A tryptophan on a strand near the start of the chain is the landmark of this site on the target, a bacterial RelE/ParE family toxin from a type II toxin-antitoxin system. Beside that strand, two helices present nonpolar side chains bordered by charged ones. An 87-residue minibinder met this surface mainly through its third helix and second strand. All the structures and outcomes described here were predicted by computation, and none was measured in an experiment.

Target sequence: MKIVWTRLALEDLNHAYEYIATNNPDAALDTIERIENAINRLLQYPEMGRLGKVAGTRELVVIDTPFIVPYRVRGDRLEILAVIHGARKWPEGF

Starting binder: MSYSFNLKNLDQEQIDKLLEFADDVVEYLGGDKEKAEKVKQVASDAIEVVKAHGGTSKIARESFLLALAKIFALAGTDDFEFEITNQ

Structure prediction before any mutation:
């Protein structure tokens, strides 16, 4: 099983970094690492996220961060759909 | 176009793959000199971090991932796909 990043998810990841790095660059890097590590655990436990709002999707809550990662399993692909700050408006679809 | 990166150890193979992706995006941009220069700068900066800190360092891994994200955003298309592993 392999992790595939969508453009939206990569843009979200960059925006998350920039938002935090404005005041604390080290915390921004720590947050990116927590997000990456949480996503990598999905390779072992692809169903650990809760069922998502969009049919066929799941949502991974990233511990000790405000971020949630919508994702979807299609065959051997684990697709990262977004990286959402929990207080932000949810995307209508993927 | 599909690209595969292993972020566990950012060796010369991963650096070469980043440069290949950057070159492909520059070609895709079709003469947009400002975006092409930004793509090249983003790739170069990430490679400098890898060389300065080592390919297994946290800062090199994060800088490389963020560089991929920035170059992909500059391309402005979903025609580029990534497989990313940390094994």
């Amino acid at each position: 099983m392999k992790i595939v990043w969508t453009r939206l998810a990569l843009e979200d990841l960059n925006h998350a970094y920039e938002y935090i790095a404005t005041n604390n660059p080290d915390a921004a890097l720590d947050t990116i690492e927590r997000i990456e590590n949480a996503i990598n655990r999905l390779l072992q436990y692809p169903e650990m996220g809760r069922l998502g709002k969009v049919a066929g999707t799941r949502e991974l809550v990233v511990i000790d961060t405000p971020f949630i990662v919508p994702y979807r399993v299609r065959g051997d692909r684990l697709e990262i759909l977004a990286v959402i700050h929990g207080a932000r408006k949810w995307p209508e679809g993927f | 176009m599909s690209y595969s990166f292993n972020l566990k150890n950012l060796d010369q193979e991963q650096i070469d793959k980043l440069l290949e992706f950057a070159d492909d995006v520059v070609e895709y941009l079709g003469g947009d000199k400002e975006k092409a220069e930004k793509v090249k700068q983003v790739a170069s900066d990430a490679i400098e971090v890898v060389k300065a800190h080592g390919g297994t360092s946290k800062i090199a891994r994060e800088s490389f991932l963020l560089a991929l994200a920035k170059i992909f955003a500059l391309a402005g298309t979903d025609d580029f796909e990534f497989e990313i592993t940390n094994q």

Each candidate carried one binder mutation and was compared with the current lead, initially the starting design.

E62D, in the third helix, left the modelled interaction about the same. The binder's glutamate had rested against target L29, I32 and E33, close to the negative charge of E36. The shorter aspartate lost that packing and lay near both E33 and E36, so an acid still faced acids.

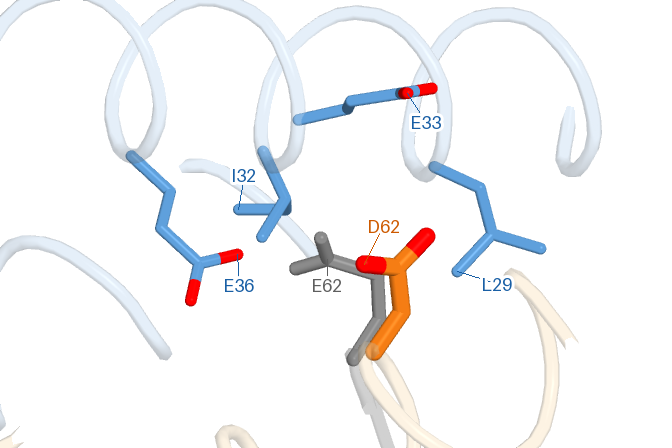
E62D is shown with target L29, I32, E33 and E36, with the old side chain gray, the new one orange and target residues blue. Each close-up shows one of several predicted models, with close polar atoms joined by dashes; the text counts only contacts that most of the models share.

K58N was computed to be roughly neutral. On the same helix, the lysine had touched target L29 and E33 and formed salt bridges with D30 and E33, whereas asparagine only grazed E33. Those bridges apparently added little, as often happens when water competes for charged groups.

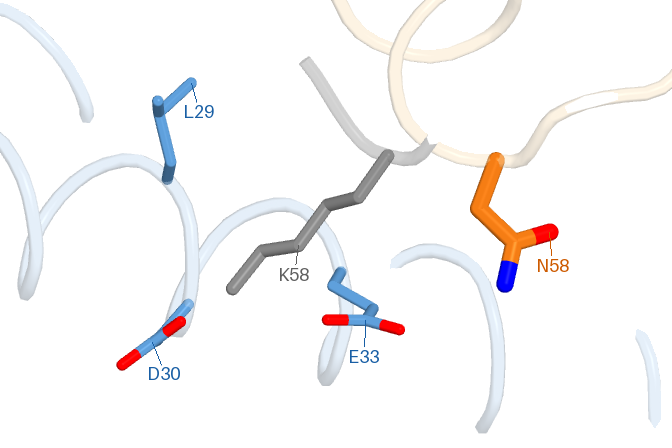
K58N is shown with target L29, D30 and E33.

With L65K, the modelled interaction got weaker. This helix leucine had lain against target L13 and E36. The lysine candidate could not be placed reliably, so its contacts are unknown, although putting a charge beside the target's nonpolar L13 was a plausible cost.

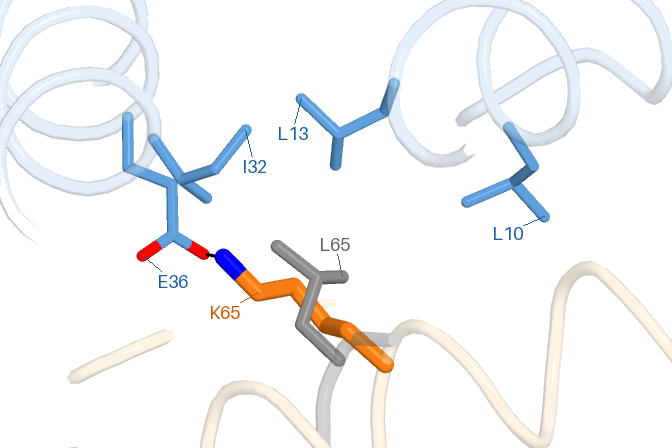
L65K appears beside target L10, L13, I32 and E36.

E62V made the modelled interaction much stronger, and this candidate became the current lead. Valine kept the contacts with target L29 and I32 while removing the negative charge near E36. Elsewhere, binder A73 reached target E11, and binder N86 reached target E36. Since aspartate had changed little, the gain probably came from covering the nonpolar patch without repelling the acids around it.

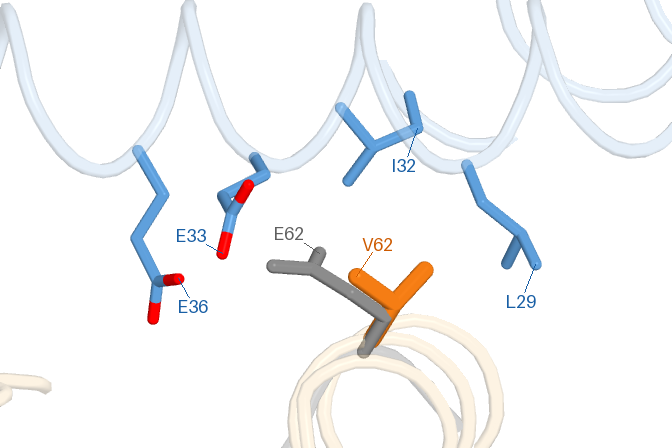
E62V is shown with target L29, I32, E33 and E36.

On the second strand, E83W was computed to be unfavorable. Glutamate had leaned on target K2, and tryptophan spread across K2, V4 and R77. Binder I59 gained a contact with target L29, but binder N86 lost its packing against target E36 and its backbone hydrogen bond to N40. The large ring may have shifted how the strand sat.

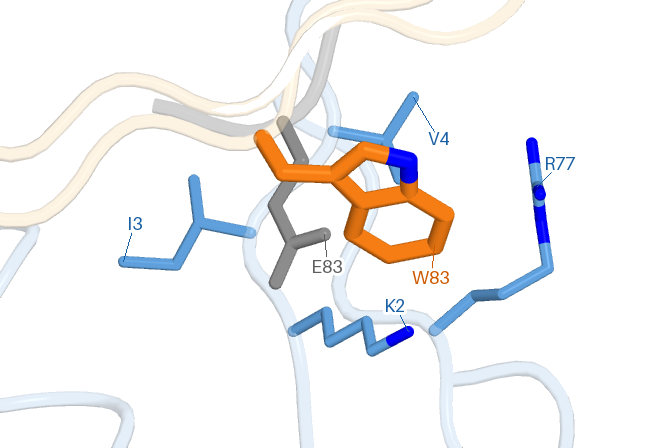
E83W appears with target K2, I3, V4 and R77.

E83S, at the same position, was computed to be favorable and was carried forward. Serine gave up the packing against target K2 and made a hydrogen bond to the backbone of target I3. Binder I84 already paired with that backbone, so the small hydroxyl side chain likely reinforced the junction between the strands.

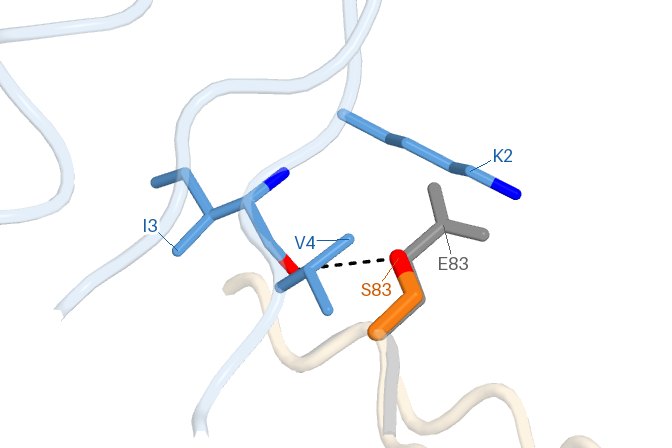
E83S is shown with target K2, I3 and V4.

Q87I made little difference to the modelled interaction. The binder's terminal glutamine had only brushed target N40 and L43, while isoleucine settled against L43. A nonpolar contact at a potentially mobile chain end may be worth little.

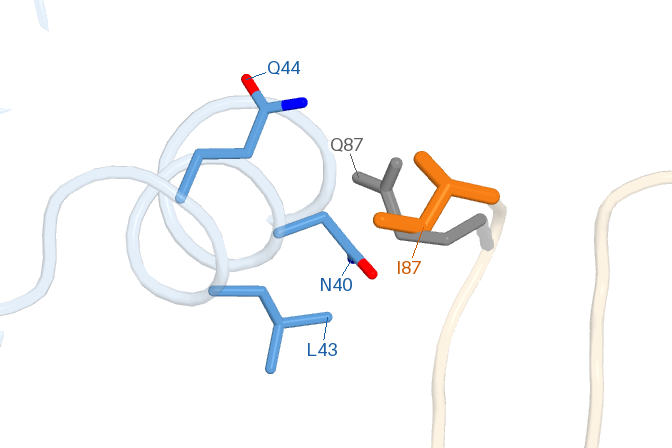
Q87I appears near target N40, L43 and Q44.

The modelled interaction got stronger with F72W, which joined the current lead. Phenylalanine on the third helix had contacted target R7 and L10. Tryptophan kept both and extended to W5 and T6, and binder I84 also gained a contact with target L10. The broader ring seemed to suit the corner where the target's strand turns into a helix.

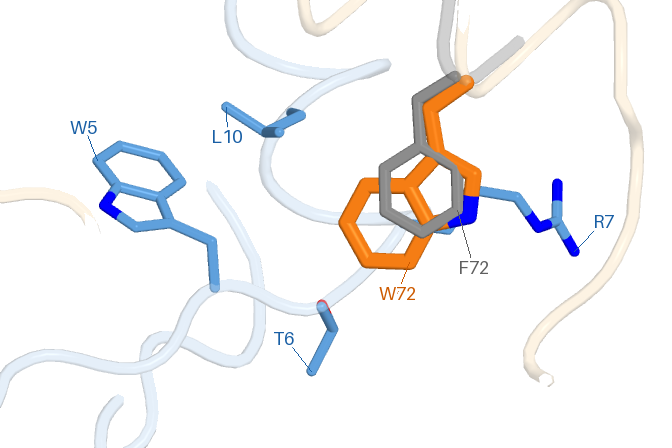
F72W is shown with target W5, T6, R7 and L10.

K70H weakened the modelled interaction. Lysine had reached from the helix to lie against target N14, which histidine scarcely touched. The shorter, stiffer side chain probably could not span the gap as well.

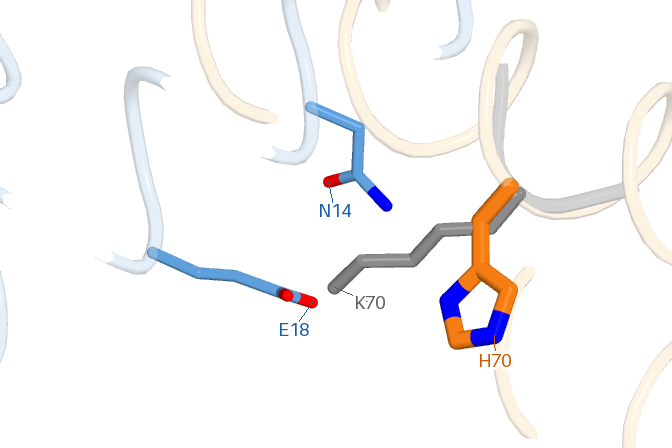
K70H appears with target N14 and E18.

N86H, in the binder's tail, was computed to be unfavorable. Asparagine had touched target N40, with a hydrogen bond to N37 and a backbone hydrogen bond to N40. Histidine kept only the packing, and binder E81 lost a salt bridge with target K2. The ring apparently could not reproduce the amide's bonding geometry.

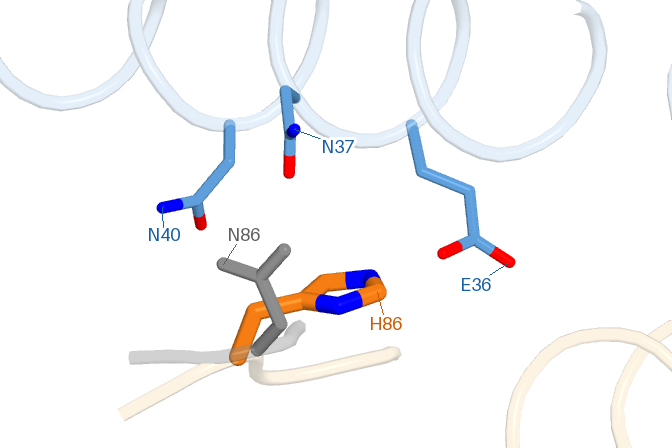
N86H is shown with target E36, N37 and N40.

L65R left the modelled interaction much weaker. Arginine retained leucine's contact with target L13 and added packing and a salt bridge with E36. However, binder R61 lost its packing against target E36, and binder N86 traded two hydrogen bonds for one. Together with the lysine result, this suggested that a charge here cost more than a salt bridge could repay.

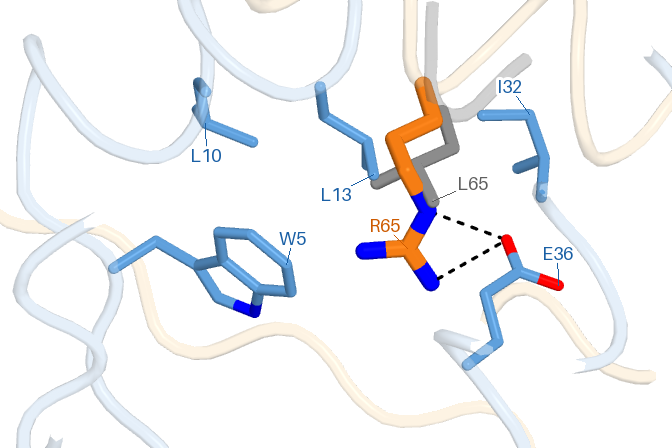
L65R appears among target W5, L10, L13, I32 and E36.

T77E, in the loop after the binder's third helix, was computed to be unfavorable. Both threonine and glutamate made only glancing contact with target R7, and no salt bridge formed. The contacts did not explain the loss.

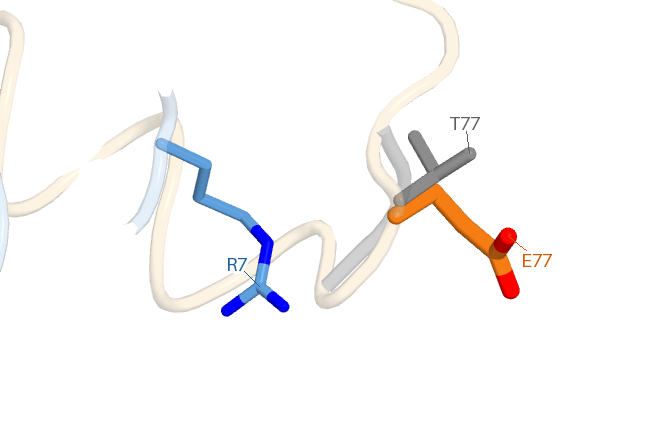
T77E is shown with target R7.

With S83W, the modelled interaction got much weaker. Tryptophan lay against target K2 and V4 but gave up serine's hydrogen bond to I3. Binder A73, E81 and I84 also lost their respective contacts with target E11, K2 and L10. Tryptophan had now fared worse than both glutamate and serine, suggesting that bulk here disturbed the wider fit.

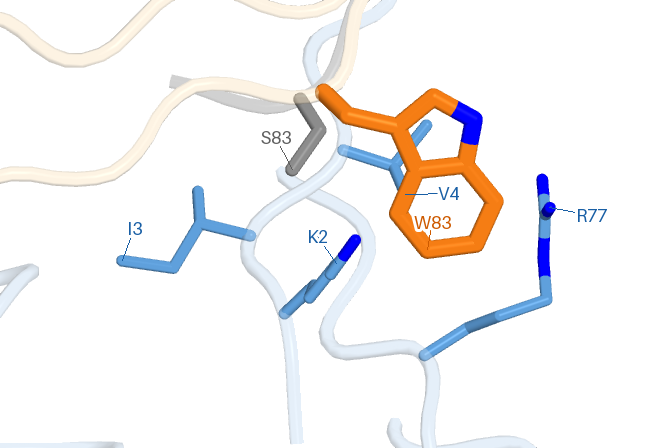
S83W appears with target K2, I3, V4 and R77.

A69W was computed to be strongly unfavorable. The helix alanine had sat against target L10, and tryptophan touched L10, E11 and N14. Binder N86 gained a hydrogen bond to target N40, but the same three contacts of binder A73, E81 and I84 disappeared. The ring probably needed more room than this spot offered.

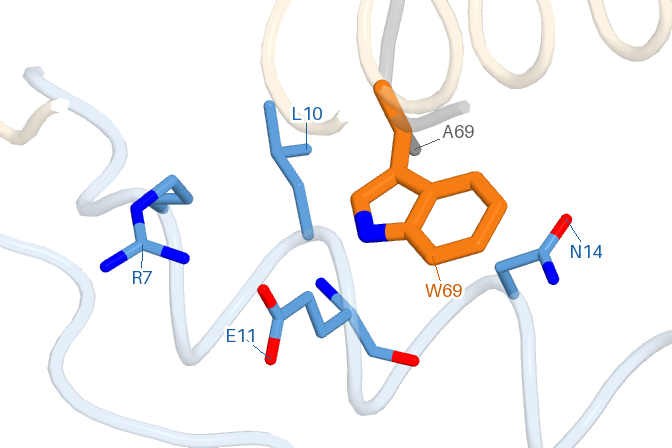
A69W is shown with target R7, L10, E11 and N14.

L66F made the modelled interaction weaker. Leucine had contacted target N14 and Y17, and phenylalanine added L13 and I32. Its helix neighbors lost ground, however: binder V62, L65 and R61 no longer packed against target I32, L13 and E36, respectively. The ring seemed to take over surface that was already well covered.

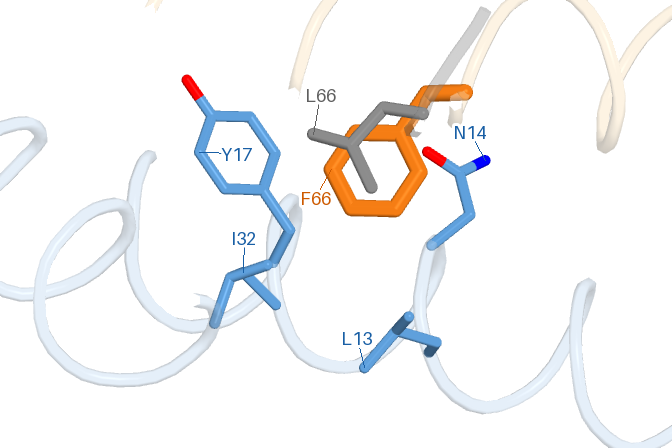
L66F appears among target L13, N14, Y17 and I32.

For I59R, the computed effect was about neutral. Isoleucine and arginine both touched target L29 from near the start of the helix, where arginine's long hydrocarbon stem may have substituted adequately. The current lead kept isoleucine.

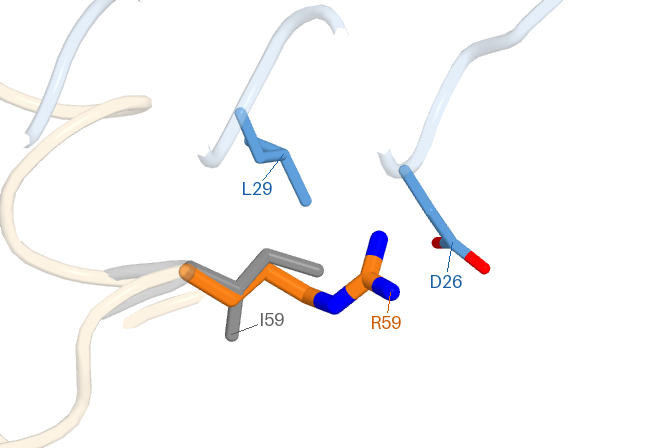
I59R is shown with target D26 and L29.

F82L strengthened the modelled interaction and was kept. Both residues made the same backbone hydrogen bond from the binder's strand to target W5. Meanwhile, binder K58 lost its salt bridge with target E33, and binder R61 its packing against target E36. These contacts offered no clear reason for the gain.

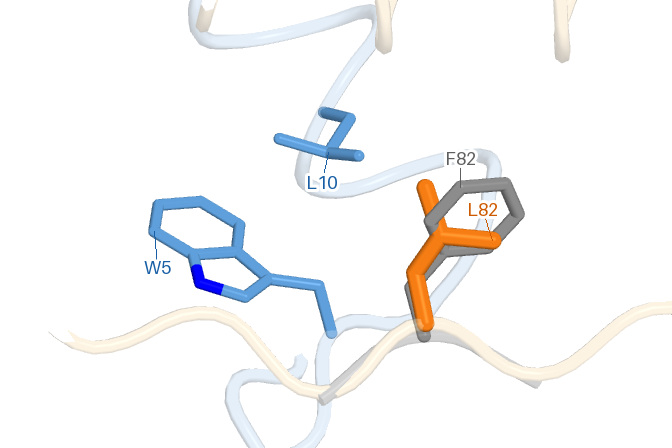
F82L appears beside target W5 and L10.

A69R made the modelled interaction much weaker. Arginine kept alanine's contact with target L10, reached E11 and N14, and formed a salt bridge with E11. Although binder K58 and V62 gained contacts, binder L65, L66 and K70 lost theirs with target E36, L13 and N14, respectively. The long side chain may have shifted the helix.

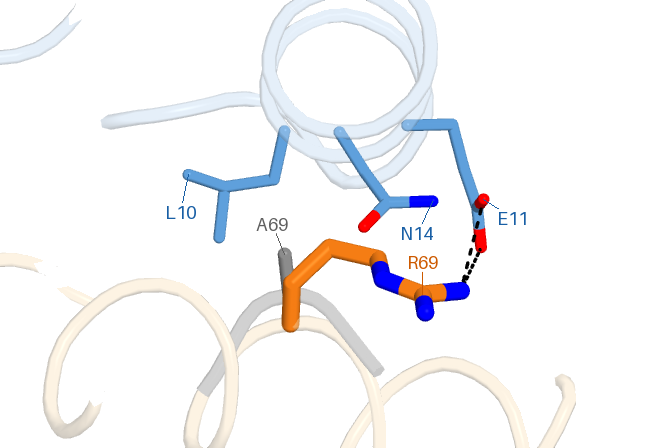
A69R is shown with target L10, E11 and N14.

A69L was computed to be strongly unfavorable. Like alanine, leucine touched target L10. Binder K58 regained its bridge to target E33, but binder L66 and K70 lost target N14, and binder W72 lost target W5. Aromatic, charged and aliphatic replacements had all fared badly, pointing to size as the likely problem.

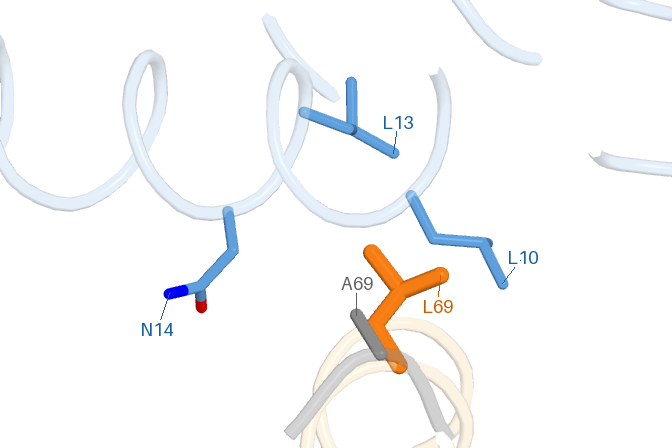
A69L appears with target L10, L13 and N14.

The best design overall carried E62V+F72W+F82L+E83S. Its modelled interaction was much stronger than that of the starting binder, and its interface was predicted with confidence.

Final binder: MSYSFNLKNLDQEQIDKLLEFADDVVEYLGGDKEKAEKVKQVASDAIEVVKAHGGTSKIARVSFLLALAKIWALAGTDDFELSITNQ

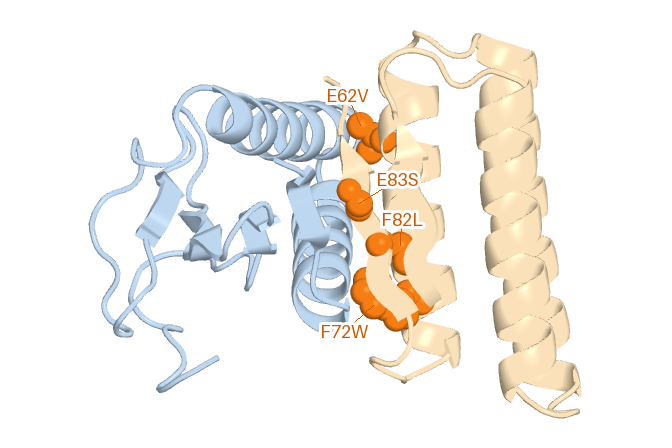
The final complex is shown with the target pale blue, the binder pale orange and the side chains that differ from the start as orange spheres.

Against this target, the predictions favored a helix with a closely fitted nonpolar face: binder V62 against target L29 and I32, leucines at binder positions 65 and 66 around target L13 and Y17, a small A69 over target L10, and a broad W72 reaching target W5. Alongside it, they favored a binder strand paired with the backbone of target I3 and W5, carrying leucine at 82 and a small hydrogen-bonding serine at 83. Binder K70 and N86, both facing target asparagines, were each preferred to histidine. Binder R61, D78 and E81 supplied salt bridges but were never varied, while positions 58, 59 and 87 tolerated the replacements tried.

The features to avoid in the binder, according to the predictions, were an acid at 62, a positive charge at 65, glutamate at 77, large rings at 66 or 83, and added bulk at 69. Extra contacts from a bigger side chain tended to be unfavorable when they came at the expense of contacts elsewhere.